# Designing a minibinder against the edge of FliW

A surface of exposed backbone, small nonpolar side chains and scattered acids poses an awkward chemical problem. Its polar groups already have water for company, so a binder that covers them must offer suitable partners in return, all while fitting a surface with few large features to grip. Here that surface belongs to the flagellar assembly factor FliW from Kineosporia, and the binder is an 88-residue miniprotein. All structures and binding changes below come from computational prediction, and none is measured.

The target sequence: MHPALLTNSNSGTARTDVPEINFVRPIPGFSDLRHFALARIDDRESLISELRSLERPDVRFVVTTPAIFFSDYVVELDDEDCEQLGLESAADALILTVLTPGEDAKTTTANLLAPMVINAKNRAAAQVILTGSDWPVRAPLG

The starting binder: MSEEYHLVIKYSPNSSSVIELEKKKNGKLIIQSFEVPEEILEKIEKILGRKIKKTKRPQIHYIKVSKEIFEEIKKELEEYQKKIKKLQ

Predicted structure:
Amino acid sequence: MHPALLTNSNSGTARTDVPEINFVRPIPGFSDLRHFALARIDDRESLISELRSLERPDVRFVVTTPAIFFSDYVVELDDEDCEQLGLESAADALILTVLTPGEDAKTTTANLLAPMVINAKNRAAAQVILTGSDWPVRAPLG
Amino acid sequence: MSEEYHLVIKYSPNSSSVIELEKKKNGKLIIQSFEVPEEILEKIEKILGRKIKKTKRPQIHYIKVSKEIFEEIKKELEEYQKKIKKLQ
């Protein structure tokens, strides 16, 4: 599932029916935020999206599909995560990693330790910490 | 205790597709994702023994596979990944 499959963005058109993404548990550091909108940052073939809080619009996460940059990345979701998300298969899972923008592409990093996982069917989401893995919090894109 | 293995093909008609290897065990999902060109998708179809239906719209195929087929597909995808890494 690509991030574009969850957004209704058209060239230059804002839509009031953009699907709402609902976090089933607090995001670490943002305990009061549960409702987000996911939209492409660029109208071209951009693989970078913004996950923006509907409760506090100045809070937003720049996210990407990690398979584009980290093709050997493996996500393990335990039974509690799957239950909370209502997630029964990878077919319904959208896995996004949060980017920390640097001064250029070489200094931009992705948080591979704690991906955002979204159930594309029901729009439930969580930030899942891959406990016990060696995935870095700041993996360089370049 | 039993493990289930699935292949997910997230087909994109005018760009690279995403192939996901899914292992299910005791309510846990283990997911490894690969972005692949059409040439590699065709190799995966040969291993799978069937062609997916391809249209002009994105499609998702969820296919239960044996452990043996899963491991063969994984090997092919990892070999592809190593080859493109060498070209970079």
């Amino acid at each position: 599932m690509h991030p574009a499959l969850l957004t209704n963005s058209n060239s230059g058109t804002a839509r009031t029916d953009v699907p709402e993404i609902n976090f089933v548990r607090p995001i670490p550091g943002f305990s009061d935020l549960r409702h987000f909108a996911l939209a492409r940052i660029d109208d071209r073939e951009s693989l970078i999206s913004e996950l923006r809080s509907l409760e506090r619009p100045d809070v937003r996460f720049v996210v990407t599909t990690p398979a584009i940059f980290f093709s050997d990345y493996v996500v393990e979701l335990d039974d509690e995560d799957c239950e909370q998300l209502g997630l029964e298969s990878a077919a319904d899972a959208l896995i996004l990693t949060v980017l920390t923008p640097g001064e250029d592409a070489k200094t931009t990093t992705a948080n591979l330790l704690a991906p955002m996982v979204i159930n594309a069917k029901n729009r439930a989401a969580a930030q899942v910490i891959l406990t016990g893995s060696d995935w870095p919090v700041r993996a360089p894109l370049g | 205790m039993s493990e289930e293995y699935h292949l997910v093909i997230k087909y994109s008609p005018n760009s690279s597709s995403v192939i996901e290897l899914e292992k299910k065990k005791n309510g846990k999902l283990i997911i490894q994702s690969f972005e692949v060109p059409e040439e590699i998708l065709e190799k995966i179809e040969k291993i799978l023994g069937r062609k997916i239906k391809k249209t002009k719209r994105p499609q998702i195929h969820y296919i239960k596979v044996s452990k043996e087929i899963f491991e063969e597909i994984k090997k092919e995808l990892e070999e592809y990944q190593k080859k493109i890494k060498k070209l970079q």

In the starting model, the binder's third strand runs alongside a target strand, with binder L29 and I31 hydrogen-bonding through their backbones to target L77 and V75. The binder's first two strands reach the target's stretch from E88 to A93, and its second helix touches target S71. Each variant is built on the running best and compared with it.

1. With K10V+E22Q, the binder is predicted to end up binding far worse. Binder K10 originally donates a hydrogen bond to the backbone of target A93, while E22 lies against target S89 and A90 and bonds to the A90 backbone. The variant docks differently, with V10 against target A90 and A91 and Q22 grazing target A67 and I68. Valine has no side-chain donor, which may matter, but the two swaps cannot be separated here. The starting design remains the running best.

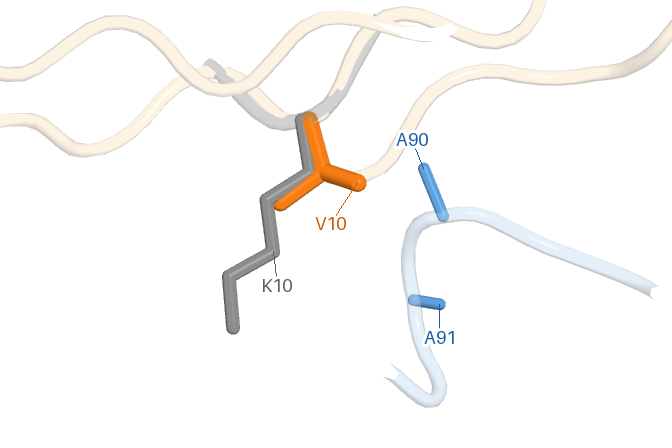
K10V near target A90 and A91, with the old binder laid onto the new pose; the old side chain is gray, the new one orange and the target's residues blue. These views use one predicted model apiece and draw its polar contacts as dashes; the discussion ignores those that don't recur across predictions.

2. Modeling suggests that, upon I30H+Q81H, the binder loses affinity. Binder I30 rests against target E76; histidine keeps that contact, adds a hydrogen bond to it and reaches target V74. Binder H81 touches and hydrogen-bonds to target S71, just as glutamine does. Nothing in these contacts explains the loss, and the pair is dropped.

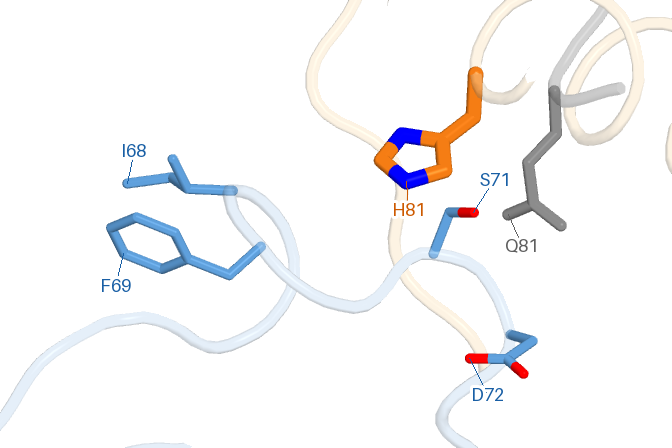
Q81H beside target I68, F69, S71 and D72.

3. The binder with K10V alone should bind far less avidly than the running best. The model can no longer place it reliably on the target. This swap on the first strand is therefore damaging even without E22Q. A likely reason is that lysine's long chain delivers an amino group to the backbone of target A93, whereas valine has neither the reach nor the donor.

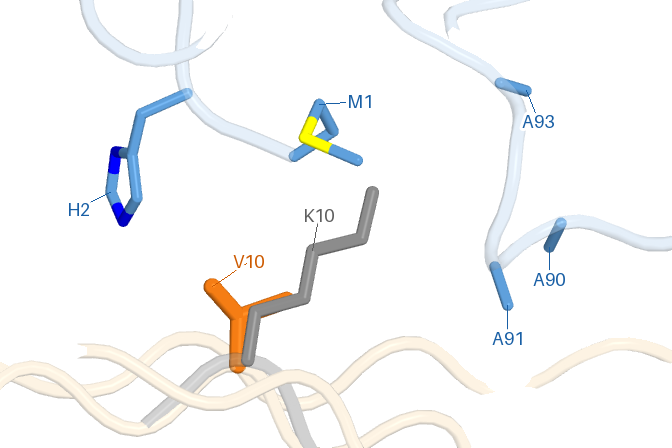
K10V near target A90, A91 and A93, with the variant laid onto the earlier design's pose.

4. As for N26L+Q81N, predicted binding ends up about as good as before. Binder N26, in a loop, only brushes target D79, and leucine finds no lasting partner there. On the second helix, the shorter N81 still touches target S71 but gives up the hydrogen bond. That bond seems dispensable, at least in this pairing. Neither swap is carried forward.

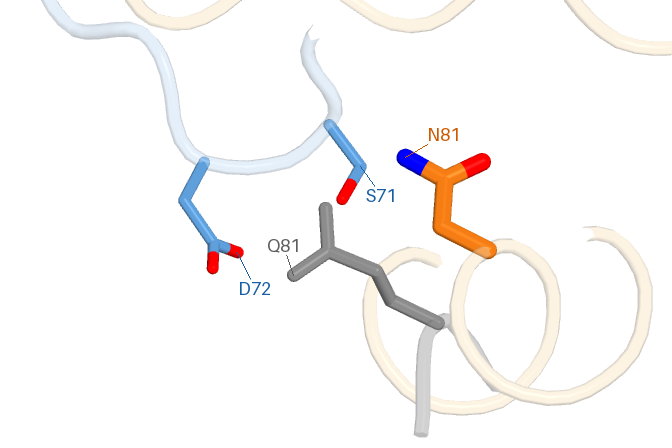
Q81N beside target S71 and D72.

5. Upon L29I, the modeled binder retains its affinity. Binder L29 pairs its backbone with target L77 and nestles against target C82, L87 and S89. Isoleucine, which branches closer to the backbone, instead touches target L47 in a different docking arrangement. The tie thus says little about whether isoleucine fits the original site, and leucine stays.

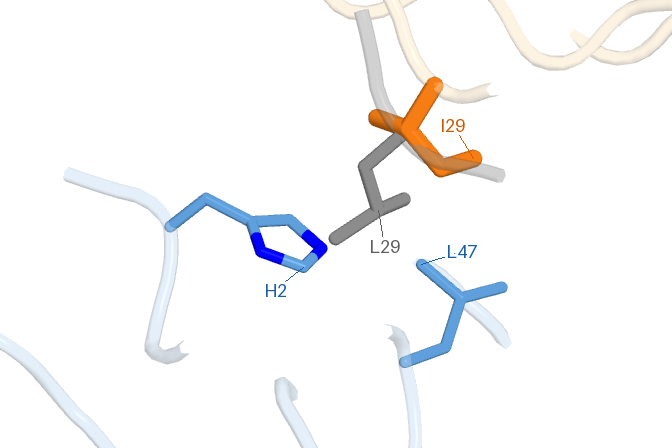
L29I near target H2 and L47, with the old binder laid onto the new pose.

6. The binder with K10I+E20S+I30L is expected to bind much less avidly than the running best. No dependable complex emerges. The swaps remove binder K10's bond to target A93 and alter both E20, which skims target A90, and I30, which meets target E76. Any could contribute, but after K10V, another branched nonpolar residue at position 10 is the natural suspect.

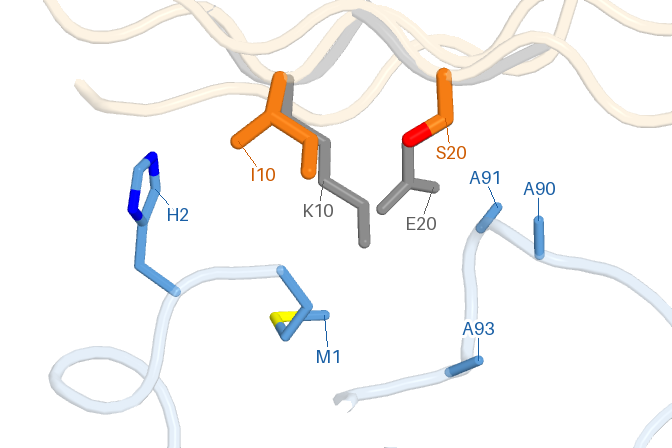
K10I+E20S near target A90, A91 and A93, with the variant laid onto the earlier design's pose.

7. With E35F, the binder ends up binding far better in the prediction. Binder E35, on the third strand, makes only glancing contact with target A67 and I68. Phenylalanine settles against I68, and its backbone hydrogen-bonds to target S71. Elsewhere, binder V18 meets target A67, and binder S33 pairs its backbone with target Y73. An aromatic ring plausibly suits this nonpolar helical patch better than a carboxylate, which is costly to strip of water. This variant becomes the running best.

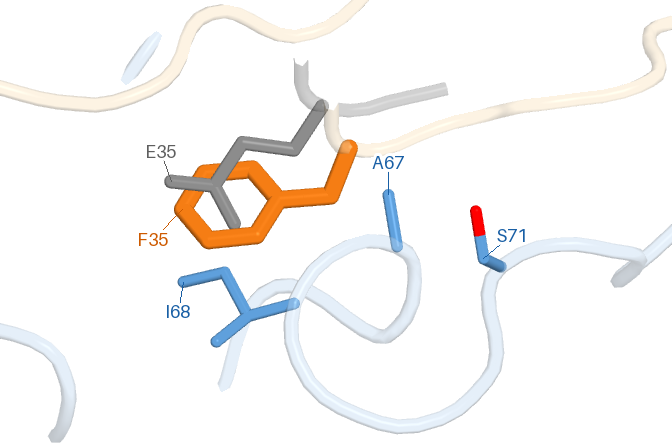
E35F beside target A67, I68 and S71.

8. Modeling suggests that, upon S33Q+I40M+Y62R, the binder gains affinity. Binder Q33 trades the backbone bond to target Y73 for light contacts across target T65, A67, S71, Y73, A93 and I95. Position 40, in the first helix, has no persistent target contact either way. On the fourth strand, R62 keeps tyrosine's contact with target S89 but loses A91. Binder K10, E20 and L29 gain contacts with target A91, A90 and L77, respectively, while binder V18 and K28 lose some of theirs. The fit may have settled as a whole, and no single swap can be credited. All three enter the running best.

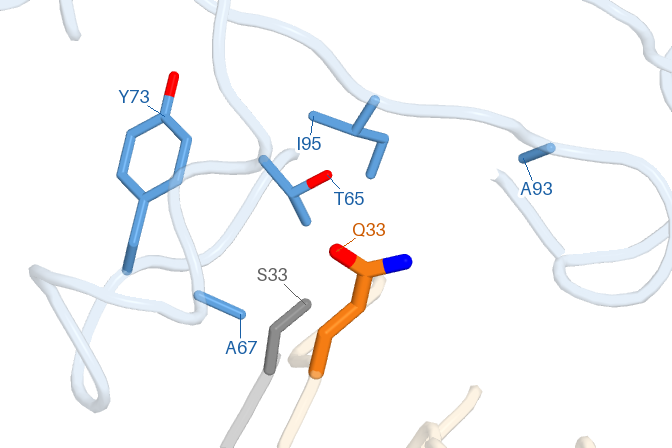
S33Q among target T65, A67, Y73, A93 and I95.

9. The binder with S16E+Q32R should bind more avidly than the running best. Binder position 16 sits in a loop and holds no regular contact before or after. On the third strand, R32 preserves glutamine's hydrogen bond to the target S71 backbone and its contact with target V74, and adds a salt bridge to target D72. That charge pairing is the likeliest explanation, though the swap is not tested alone. Both changes are carried forward.

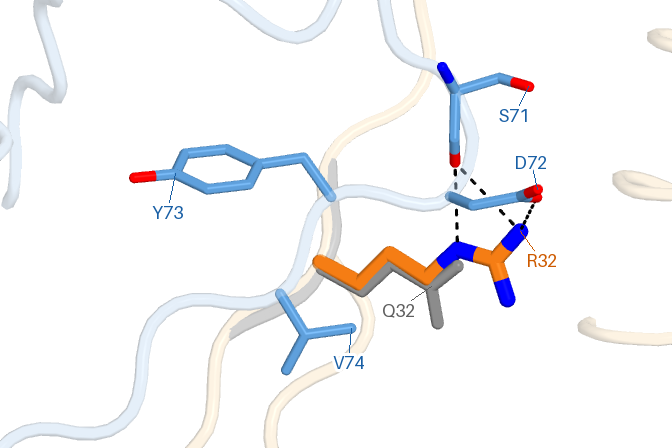
Q32R beside target S71, D72, Y73 and V74.

10. As for E22D, predicted binding ends up worse. Aspartate keeps the charge on the second strand but is a carbon shorter. It still touches target A90, yet loses target S89 and the hydrogen bond to the A90 backbone. Binder K10 also shifts its bonds from target A90 and A93 to A91, and a new salt bridge between binder K24 and target D79 does not make up the difference. Glutamate's reach appears to matter, and it stays.

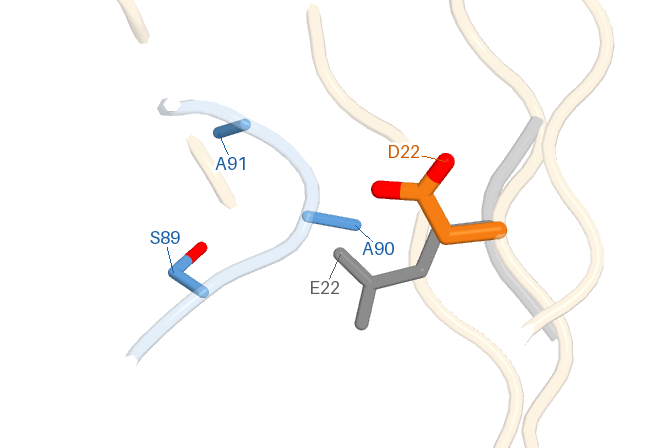
E22D beside target S89, A90 and A91.

11. Upon G27Y+L29V+I31G, the modeled binder loses a great deal of affinity. Its position on the target becomes uncertain. In the running best, binder G27, L29 and I31 pair their backbones with target D79, L77 and V75, and the I31 side chain lies against target A90 and I95. Shrinking two nonpolar side chains probably leaves gaps, and tyrosine may strain the loop, but their shares are unknown.

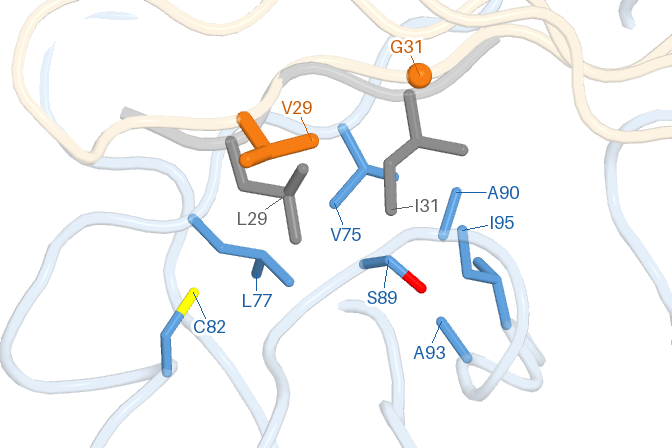
L29V+I31G near target V75, L77, C82, A90 and I95, with the variant laid onto the earlier design's pose.

12. The binder with E22F is expected to bind far less avidly than the running best. The model finds no convincing arrangement for it. Phenylalanine cannot replace glutamate's hydrogen bond to the target A90 backbone, and may be too bulky beside target S89. Together with E22D, this suggests that the position needs both polarity and the proper length.

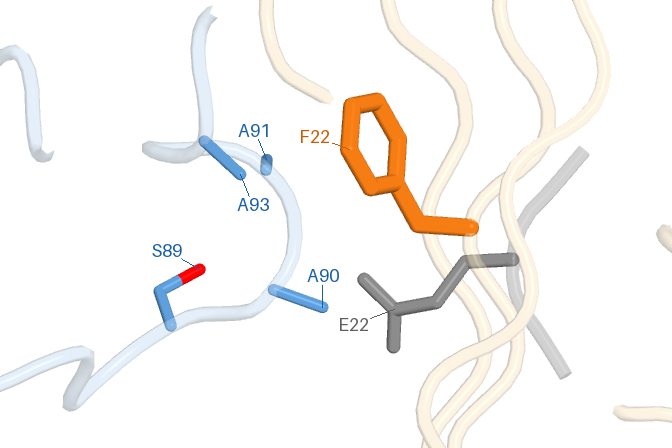
E22F near target S89, A90, A91 and A93.

13. With E16Q, the binder ends up binding about as well as before in the model. Neither side chain keeps hold of the target from this loop. The charge at binder position 16 seems unimportant, which fits the idea that R32 drives the gain in variant 9. The running best keeps E16.

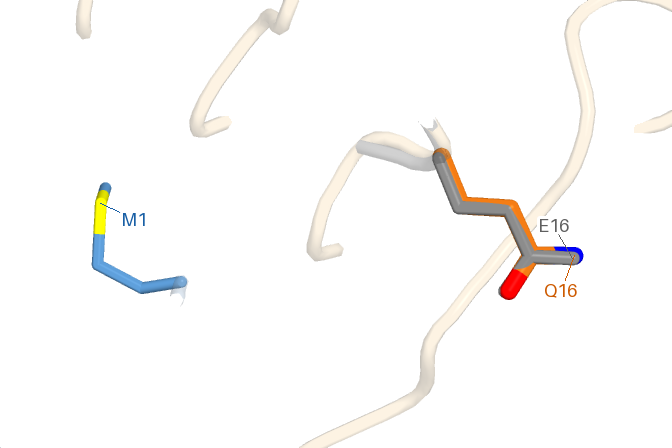
E16Q with target M1.

14. Modeling suggests that, upon E20D+L29E, the binder loses affinity sharply. No trustworthy docking results. Binder E20 normally touches target A90, and L29 sits against target L77, C82 and S89. Putting a carboxylate in that largely nonpolar niche, close to the target's own acids, is probably expensive, although shortening E20 could contribute too.

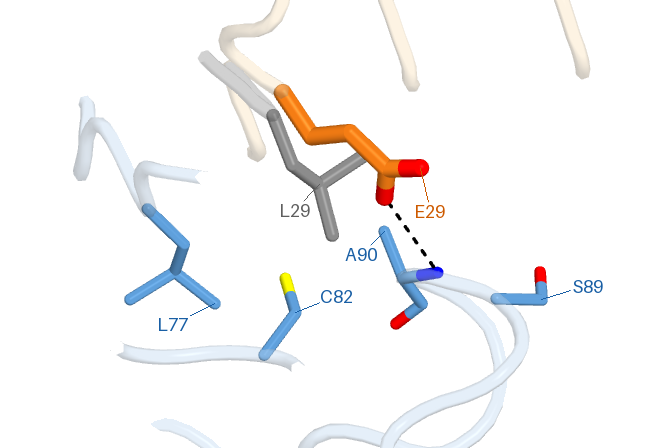
L29E near target L77, C82, S89 and A90.

15. The binder with K28R+I31K should bind much less avidly than the running best. Here too, the model cannot settle on a complex. Binder K28 only skirts target E76, L77 and D78, and arginine conserves its charge. I31K is the likelier culprit, since it brings a charge to where isoleucine meets target A90 and I95, but it is not isolated.

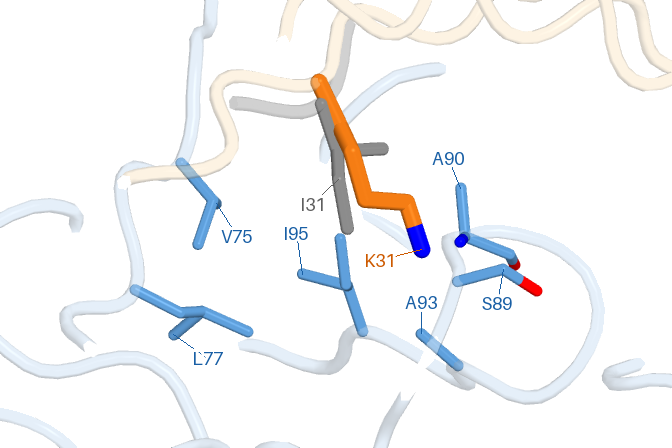
I31K near target V75, L77, A90, A93 and I95, with the variant laid onto the earlier design's pose.

16. As for S17T+I31L+I60K, predicted binding ends up far worse. Binder position 17 stays clear of the target. L31 keeps isoleucine's backbone bond and contacts, and adds side-chain contact with target V75. On the fourth strand, K60 retains the contact with target A91 and adds a bond to its backbone and a salt bridge to target D92. Meanwhile, binder K10 again trades its bonds to target A90 and A93 for one to A91, and binder E20 leaves A90. That rearrangement, also seen with E22D, may outweigh the additions. All three swaps are dropped.

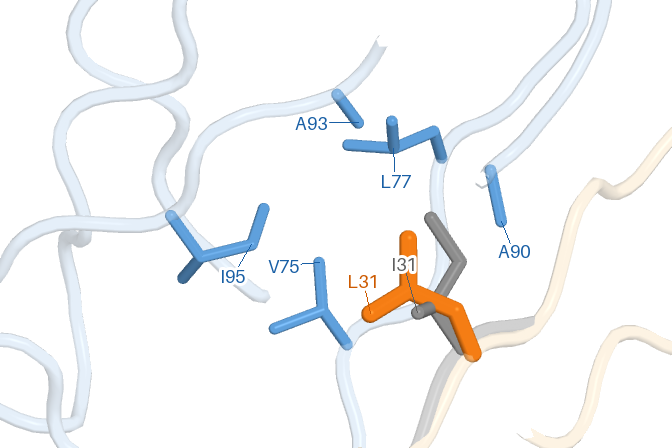
I31L among target V75, L77, A90, A93 and I95.

17. Upon E16L+E20M+H61F, the modeled binder suffers a large loss of affinity. Binder positions 16 and 61 have no sustained target contact before or after, while M20 loses glutamate's contact with target A90. The binder shifts, bringing its L21 against target A90 and A91 and costing K10 its hold on target A90, A91 and A93. Losing that hold may explain the drop, but which swap causes the shift is unclear.

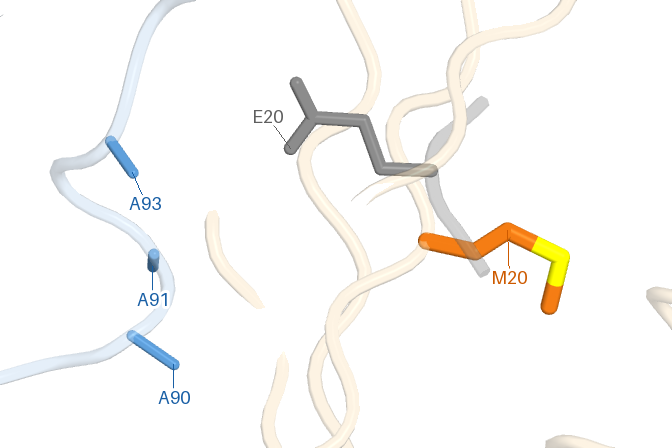
E20M near target A90, A91 and A93.

18. The binder with S15M+I30W is expected to bind about as avidly as the running best. Binder loop position 15 goes from grazing target M1 to grazing target H2. W30 keeps the contact with target E76 and extends to V74, while binder G27 loses its backbone bond to target D79 and binder L29 its side-chain contact with target L77. There seems to be room for a large ring, but gains and losses may cancel. Neither swap is kept.

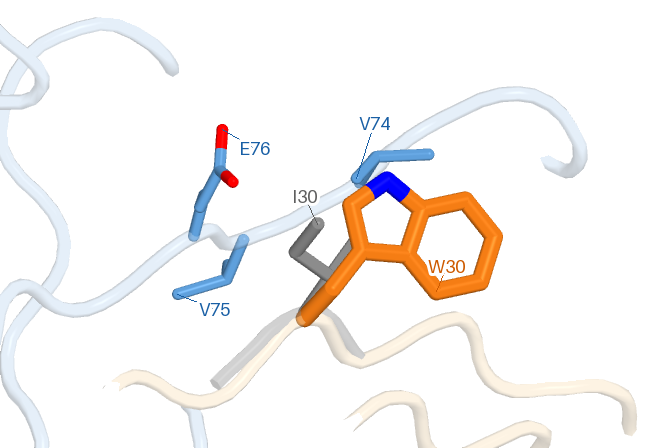
I30W beside target V74, V75 and E76.

The best design overall is variant 9, which carries S16E+Q32R+S33Q+E35F+I40M+Y62R. It is predicted to bind far better than the start, with a confidently modeled interface.

Its sequence: MSEEYHLVIKYSPNSESVIELEKKKNGKLIIRQFFVPEEMLEKIEKILGRKIKKTKRPQIHRIKVSKEIFEEIKKELEEYQKKIKKLQ

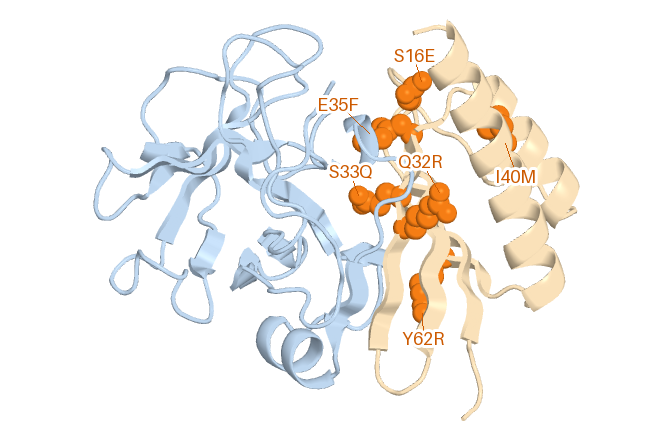
The whole final complex, with the target pale blue, the binder pale orange and the side chains that differ from the start as orange spheres.

The predictions favor a binder that pairs its backbone with the target's exposed strand at V75 and L77 and backs that pairing with nonpolar side chains. Binder L29 serves target L77, C82 and S89, and binder I31 serves target A90 and I95. Variants that shrink or charge these positions fare badly, though always alongside other swaps. Farther along the strand, the models favor phenylalanine at binder position 35, against target T65, A67 and I68, and probably arginine at position 32, opposite target D72.

Around target S89 to A93, the predictions favor long polar side chains that reach the backbone: lysine at binder position 10 and glutamate at 22. They argue against branched nonpolar residues at 10, a shorter or aromatic residue at 22, and changes that pull K10 away from target A90 and A93, even when new salt bridges come with them. Binder positions 16 and 81 look more forgiving, and position 30 can accommodate bulk without an evident predicted benefit.